Side-chain swaps in a minibinder against a FabA-like protein

The target was a FabA-like protein from Cocleimonas.

Target sequence: MTGMNQIISAEELNQQYPEKDKWPTFSAYETPSILPTDNSYDVICDIPANLSYFKGHFPDQAVLPGVVQINWANDLAKRIFKYEEFRGVNSLKFNTMILPETKVILSLTLSPKKHTVKFRYTSITEDDSMTEEKDEILFSSGIFVFSEAK

Starting binder: MSFFSNFFLALFFGGIPLEESDEEELDIMYESLEDDFGKNKVLKKLIEKGYKKYKKEIKKLKQ

Here is the predicted structure of the unmutated complex.
Amino acid sequence: MTGMNQIISAEELNQQYPEKDKWPTFSAYETPSILPTDNSYDVICDIPANLSYFKGHFPDQAVLPGVVQINWANDLAKRIFKYEEFRGVNSLKFNTMILPETKVILSLTLSPKKHTVKFRYTSITEDDSMTEEKDEILFSSGIFVFSEAK
Amino acid sequence: MSFFSNFFLALFFGGIPLEESDEEELDIMYESLEDDFGKNKVLKKLIEKGYKKYKKEIKKLKQ
Repeated sequence: MTGMNQIISAEELNQQYPEKDKWPTFSAYETPSILPTDNSYDVICDIPANLSYFKGHFPDQAVLPGVVQINWANDLAKRIFKYEEFRGVNSLKFNTMILPETKVILSLTLSPKKHTVKFRYTSITEDDSMTEEKDEILFSSGIFVFSEAK
Repeated sequence: MSFFSNFFLALFFGGIPLEESDEEELDIMYESLEDDFGKNKVLKKLIEKGYKKYKKEIKKLKQ
């Protein structure tokens, strides 16, 4: 049996998406355990101010377009979960603007039986105390629907 | 323009519009997003739907 349990690292993602005016810089969110889950993937996205998507309009209030957020999440989901046909997006929510120089967590969750991937962009929360209190910001979320090739 | 009905469109297209006079800049942004993402059939439909909704809301304010 070939080693099919490989994890796509943040460094590998940066090599696959070298256009730094179109893609964020990826960093590991957590050190992977010995066995990562097959159905979820989390990565930190560092969103630099020099993305081409911030040019032009309203220079004192640049915002990452929601369509870019969808494109990044779907392209990663296709690479990570190896699905072939992106059919649609359901349950889109854009709650909070993503601004230049922000670090966000992109979380992807596969539901194999439903043929869906849920994406979430959230703030980075620090758990540096014994309390379980977290102050998470949801930037956006949605559900990709996919199918196998005909 | 209704503040709440356009909040989704502003976030989807990247923050705008503040006034009716910004319609031309929104049209330019729509064309830029179509150029970048129009080959993806799902994204193209989402962009078109959002743009049509936004134009409809601006039309109500201009009446």

All structures and binding effects described here were computed, and none was measured in an experiment.

The first mutant combined D22Y and V42A, and the modelled interaction got weaker. In a binder loop, Tyr22 reached the target's Phe58 and Pro59, where aspartate had made no lasting contact. In helix 3, Ala42 kept target Phe86 but lost Arg87 and Gly88. That loss may have outweighed the gain, and the starting design remained the current lead.

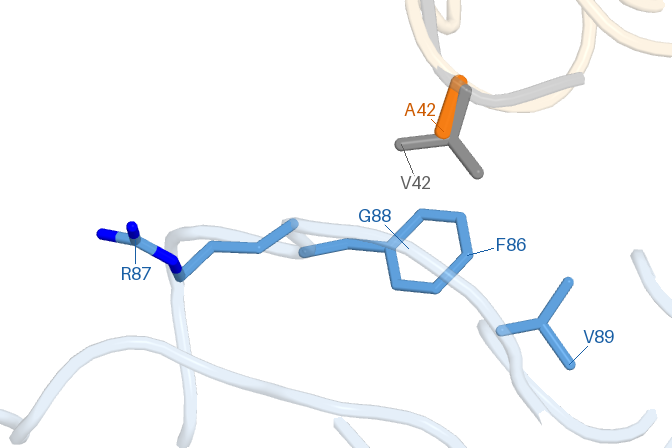
V42A beside target Phe86, Arg87 and Gly88, with the old side chain gray, the new one orange and target residues blue. These views use one predicted model apiece and draw its polar contacts as dashes; a bond that most other predictions lack is treated as absent in the text.

Together, D27E, I28K and S32I strengthened the modelled interaction. All lay in binder helix 2, where Glu27 stayed off the target and Lys28 only grazed its Gly56. Ile32, unlike serine, rested against target Tyr53, plausibly giving that ring a nonpolar partner. Binder Asp36 also gained a hydrogen bond to Tyr53. No swap could be credited alone, and all three were carried forward.

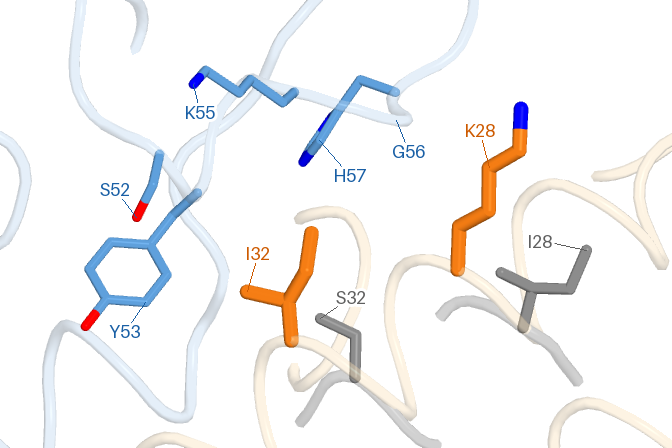
S32I and I28K near target Tyr53, Lys55 and Gly56.

With F7I, A10G and I16K, the predicted interaction was weaker than the current lead's. In helix 1, Phe7 had lain against target Leu92 and Phe94, whereas isoleucine only brushed Phe94. Gly10 lost alanine's contact with Phe94 and its backbone hydrogen bond to target Gly66. In the following loop, Lys16 gave up isoleucine's contacts with target Phe58, Gln61 and Val63. Any of these losses could have mattered, and the mutant was dropped.

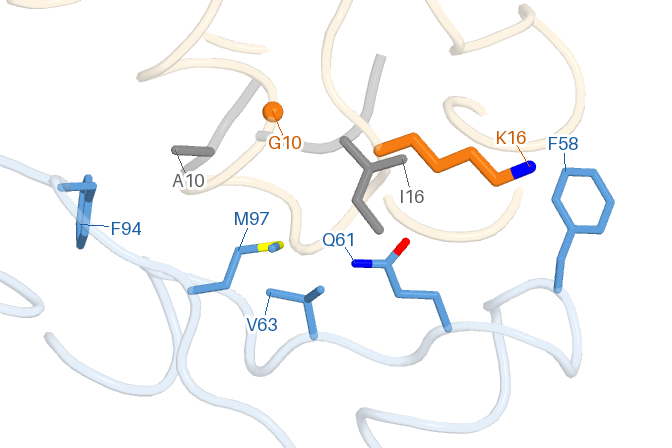
I16K and A10G with target Phe58, Gln61, Val63 and Phe94.

Pairing F13Y with L43E made the modelled interaction much weaker. Binder loop residue Phe13 had leaned on target His57 and Phe58, while tyrosine only skimmed His57 and Pro65. In helix 3, Glu43 hydrogen-bonded to target Asn71 but lost leucine's contacts with Ile70 and Phe86. A carboxylate probably suited those nonpolar neighbours poorly. Neither swap was kept.

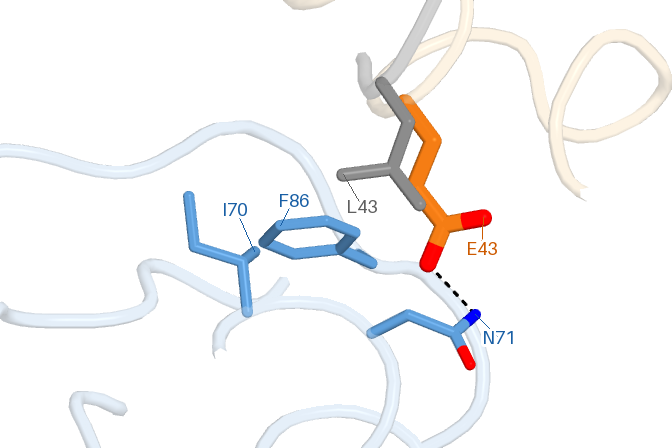
L43E beside target Ile70, Asn71 and Phe86.

The next mutant carried F12L and I16K, and its predicted interaction was stronger. The binder shifted, and its Leu12 settled against target Val67 and Phe94, with backbone hydrogen bonds to Gly66 and Val67. Phenylalanine at this loop position had only grazed target His57 and Pro65, so the smaller residue may have let the backbone approach. Lys16 again lost most of isoleucine's contacts, a loss evidently tolerable in this pairing. Both swaps entered the current lead.

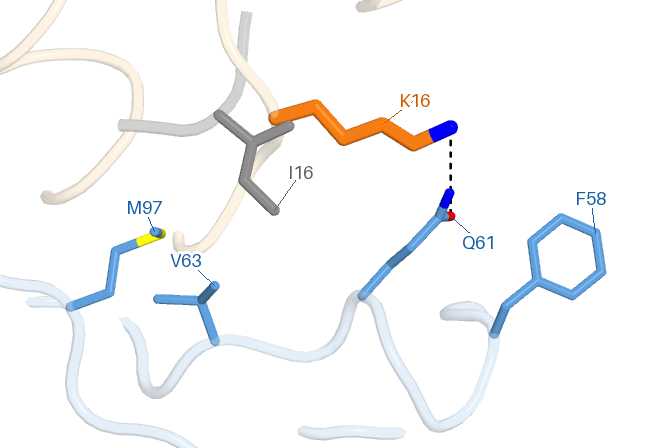
I16K near target Phe58, Gln61 and Val63.

A much weaker modelled interaction followed G14Y, L33V and V42Q. In the current lead, loop residue Gly14 lay close to target His57 and Val63 through Pro65, Leu33 met target Tyr53 and Val67, and Val42 covered target Phe86 through Gly88. The mutant could not be placed reliably on the target, so the cause stayed unresolved, and it was discarded.

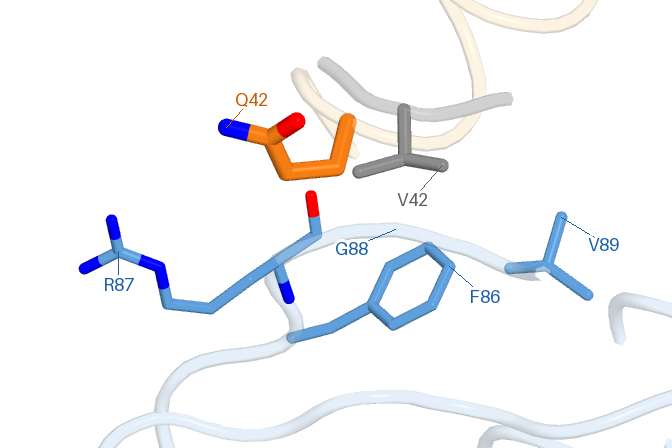
V42Q with target Phe86, Arg87, Gly88 and Val89.

S5A alone weakened the predicted interaction and was not retained. Neither serine nor alanine at this binder loop position touched the target consistently, so the contacts offered no explanation.

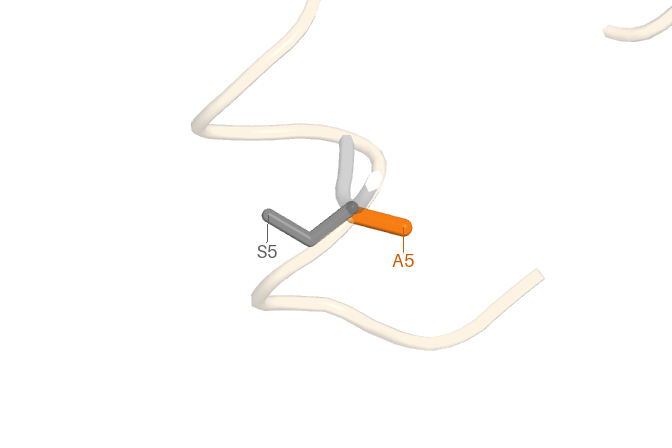
S5A, with no target residue near enough to draw.

After F8L, the modelled interaction grew stronger. Phe8 in helix 1 had rested on target Leu92 and Phe94, while leucine made no lasting contact. The binder repositioned, however: its Phe7 took over those two residues and its Ala10 regained the backbone hydrogen bond to target Gly66, although its Leu12 lost one. The benefit therefore seemed to come from how the helix was seated. F8L joined the current lead.

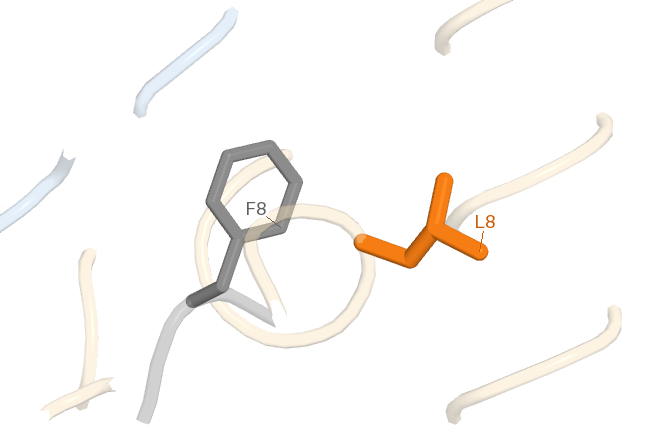
F8L, with the old binder overlaid on the new pose and no target residue near enough to draw.

Combining F3Y, A10G and M29I left the predicted interaction much weaker. Binder loop position 3 had no stable contact before or after. Gly10 kept its backbone bond to target Gly66 but lost Phe94, and in helix 2, Ile29 kept target Gly56 and His57 but lost Pro65. Both shorter residues may have left gaps, and the current lead stood.

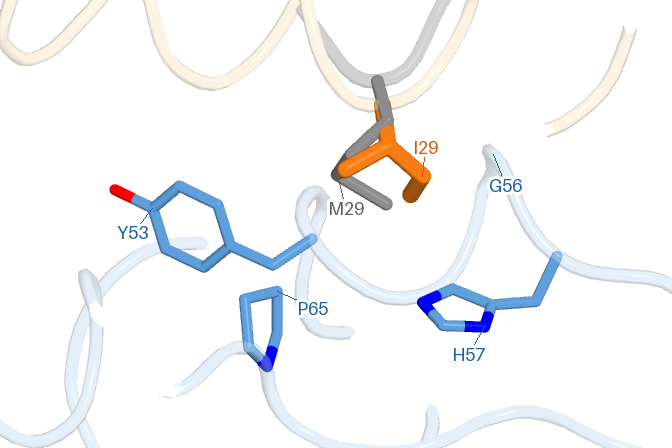
M29I among target Tyr53, Gly56, His57 and Pro65.

L46F greatly weakened the modelled interaction and was set aside. Leu46 in helix 3 had lightly touched target Ile70 and Val89, and phenylalanine made similarly faint contact with Val67, Ile70 and Leu92. Binder Glu25 also lost its hydrogen bond to the backbone of target Phe58, suggesting that the rigid ring disturbed the fit more widely.

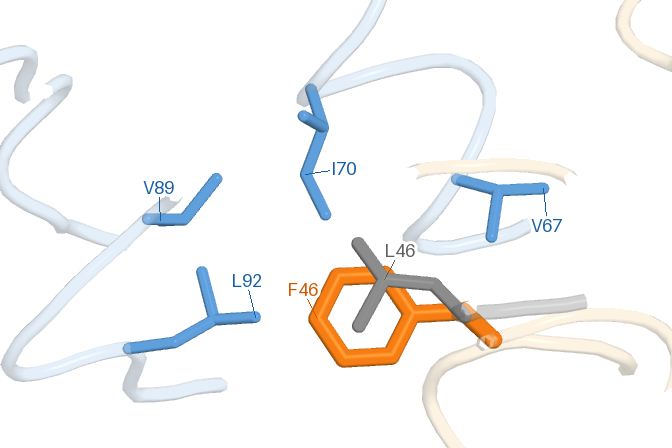
L46F near target Val67, Ile70, Val89 and Leu92.

With L46D, the predicted interaction became much weaker, and the swap was rejected. No dependable bound arrangement emerged to compare with leucine's light contacts. Since both a ring and a small acid fared badly here, Leu46 may have helped to support the binder's own fold.

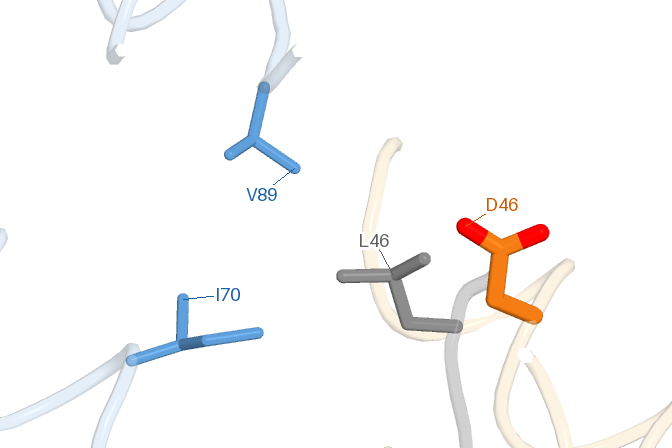
L46D beside target Ile70 and Val89.

F7W left the modelled interaction essentially unchanged. Tryptophan lay against target Leu92 and Phe94 just as phenylalanine had, so this patch appeared to accept either aromatic group without rewarding extra size. The current lead kept Phe7.

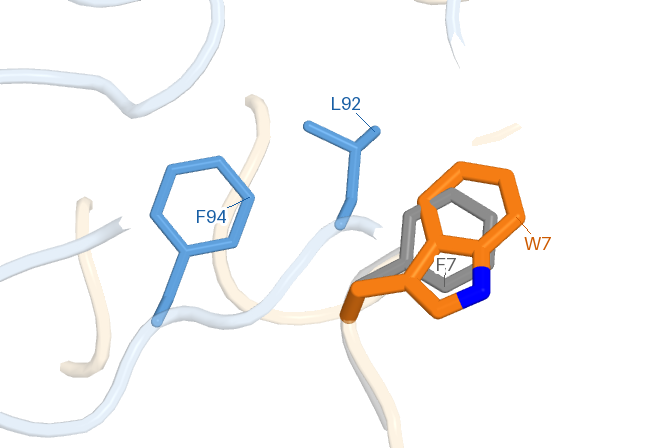
F7W with target Leu92 and Phe94.

L43F gave a weaker predicted interaction. The ring retained leucine's contacts with target Ile70 and Asn71 and added Val67 and Phe86. Those additions did not explain the decline, though a bulky, flat group can touch more residues while fitting less well. Leucine stayed.

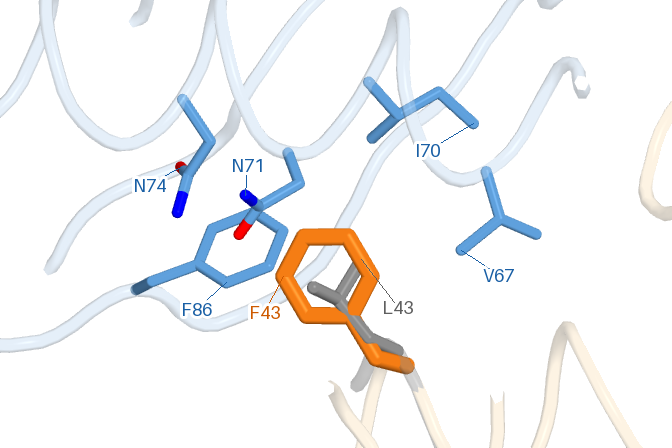
L43F among target Val67, Ile70, Asn71 and Phe86.

The modelled interaction weakened sharply with L43G, which was also dropped. Without a side chain, the position lost target Ile70 and Asn71. The binder moved, and despite some new contacts, its Phe7 left target Leu92 and Phe94. Leu43 thus seemed to help hold the whole binder in place.

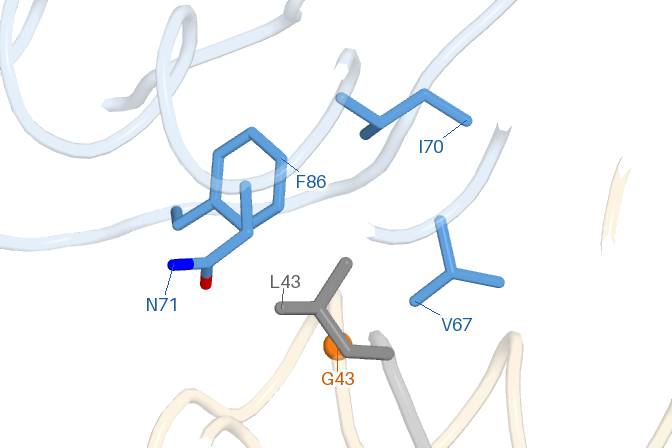
L43G near target Val67, Ile70, Asn71 and Phe86.

A10G and M29I, this time without F3Y, weakened the predicted interaction and were not adopted. Gly10 again lost target Phe94, and Ile29 kept only target His57, losing Gly56 and Pro65. The pair was costly in itself, though the share of each swap remained unknown. The steeper drop with F3Y suggested a further penalty that contacts did not account for.

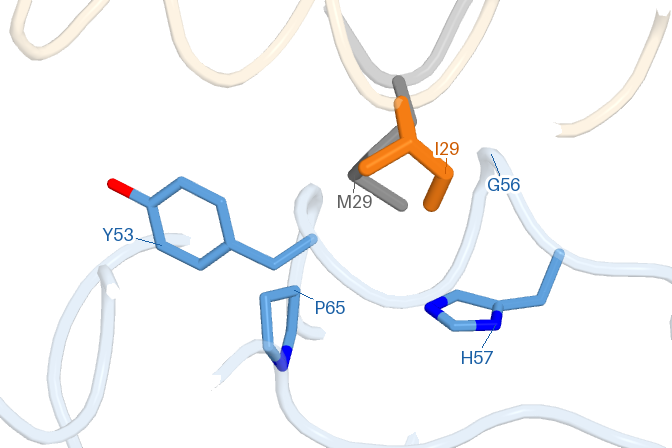
M29I with target Tyr53, Gly56, His57 and Pro65.

L43R produced a much weaker modelled interaction. Arginine hydrogen-bonded to target Asn71 and Asn74, touched Phe86 and formed a salt bridge with Asp75, but it lost Ile70 and came close to the positive charge of target Lys78. The binder shifted, and its Leu11 lost a backbone bond to target Val67. As with glutamate, new polar bonds apparently could not replace leucine's fit, and the swap was not kept.

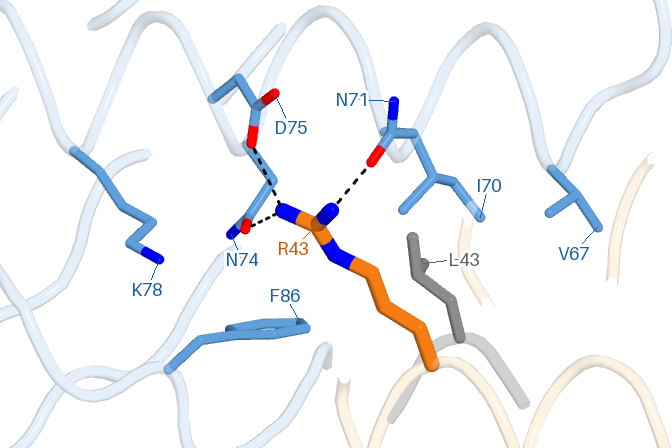
L43R among target Ile70, Asn71, Asn74, Asp75 and Lys78.

The best design overall was the mutant that added F8L to F12L, I16K, D27E, I28K and S32I. Its predicted interaction was much stronger than the starting binder's, and its interface was modelled with confidence.

Final binder: MSFFSNFLLALLFGGKPLEESDEEELEKMYEILEDDFGKNKVLKKLIEKGYKKYKKEIKKLKQ

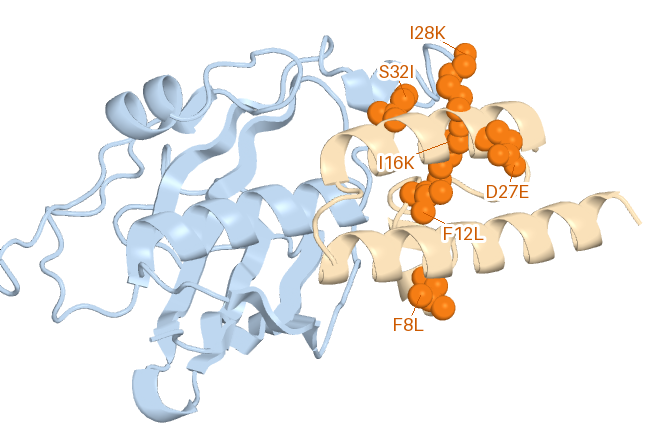
The final complex, with the target pale blue, the binder pale orange and side chains that differ from the start as orange spheres.

The predictions favored a binder whose first helix lay closely against the target. An aromatic residue at position 7 covered target Leu92 and Phe94, while Ala10 and Leu11 touched Phe94 and between them made backbone hydrogen bonds to target Gly66 and Val67. Binder Phe4 extended this surface to target Met97. Leucine was preferred to phenylalanine at position 8 and, when accompanied by Lys16, at position 12.

In helix 2, the favored design set Met29 against target Gly56, His57 and Pro65, and surrounded target Tyr53 with nonpolar Ile32, Leu33 and Phe37. Two binder acids flanked this patch: Glu25 bonded to the backbone of target Phe58, and Asp36 engaged target Lys22 and Tyr53. In helix 3, aliphatic side chains carried the interface, with Val42 on target Phe86 through Gly88, Leu43 on Ile70 and Asn71, and Ile47 on Val67.

The predictions disfavored charge or an aromatic ring at binder positions 43 and 46, glycine at 43, alanine at 5, and Gly10 together with Ile29. Extra contacts alone did not ensure stronger predicted binding, which seemed to depend on how well the binder sat as a whole.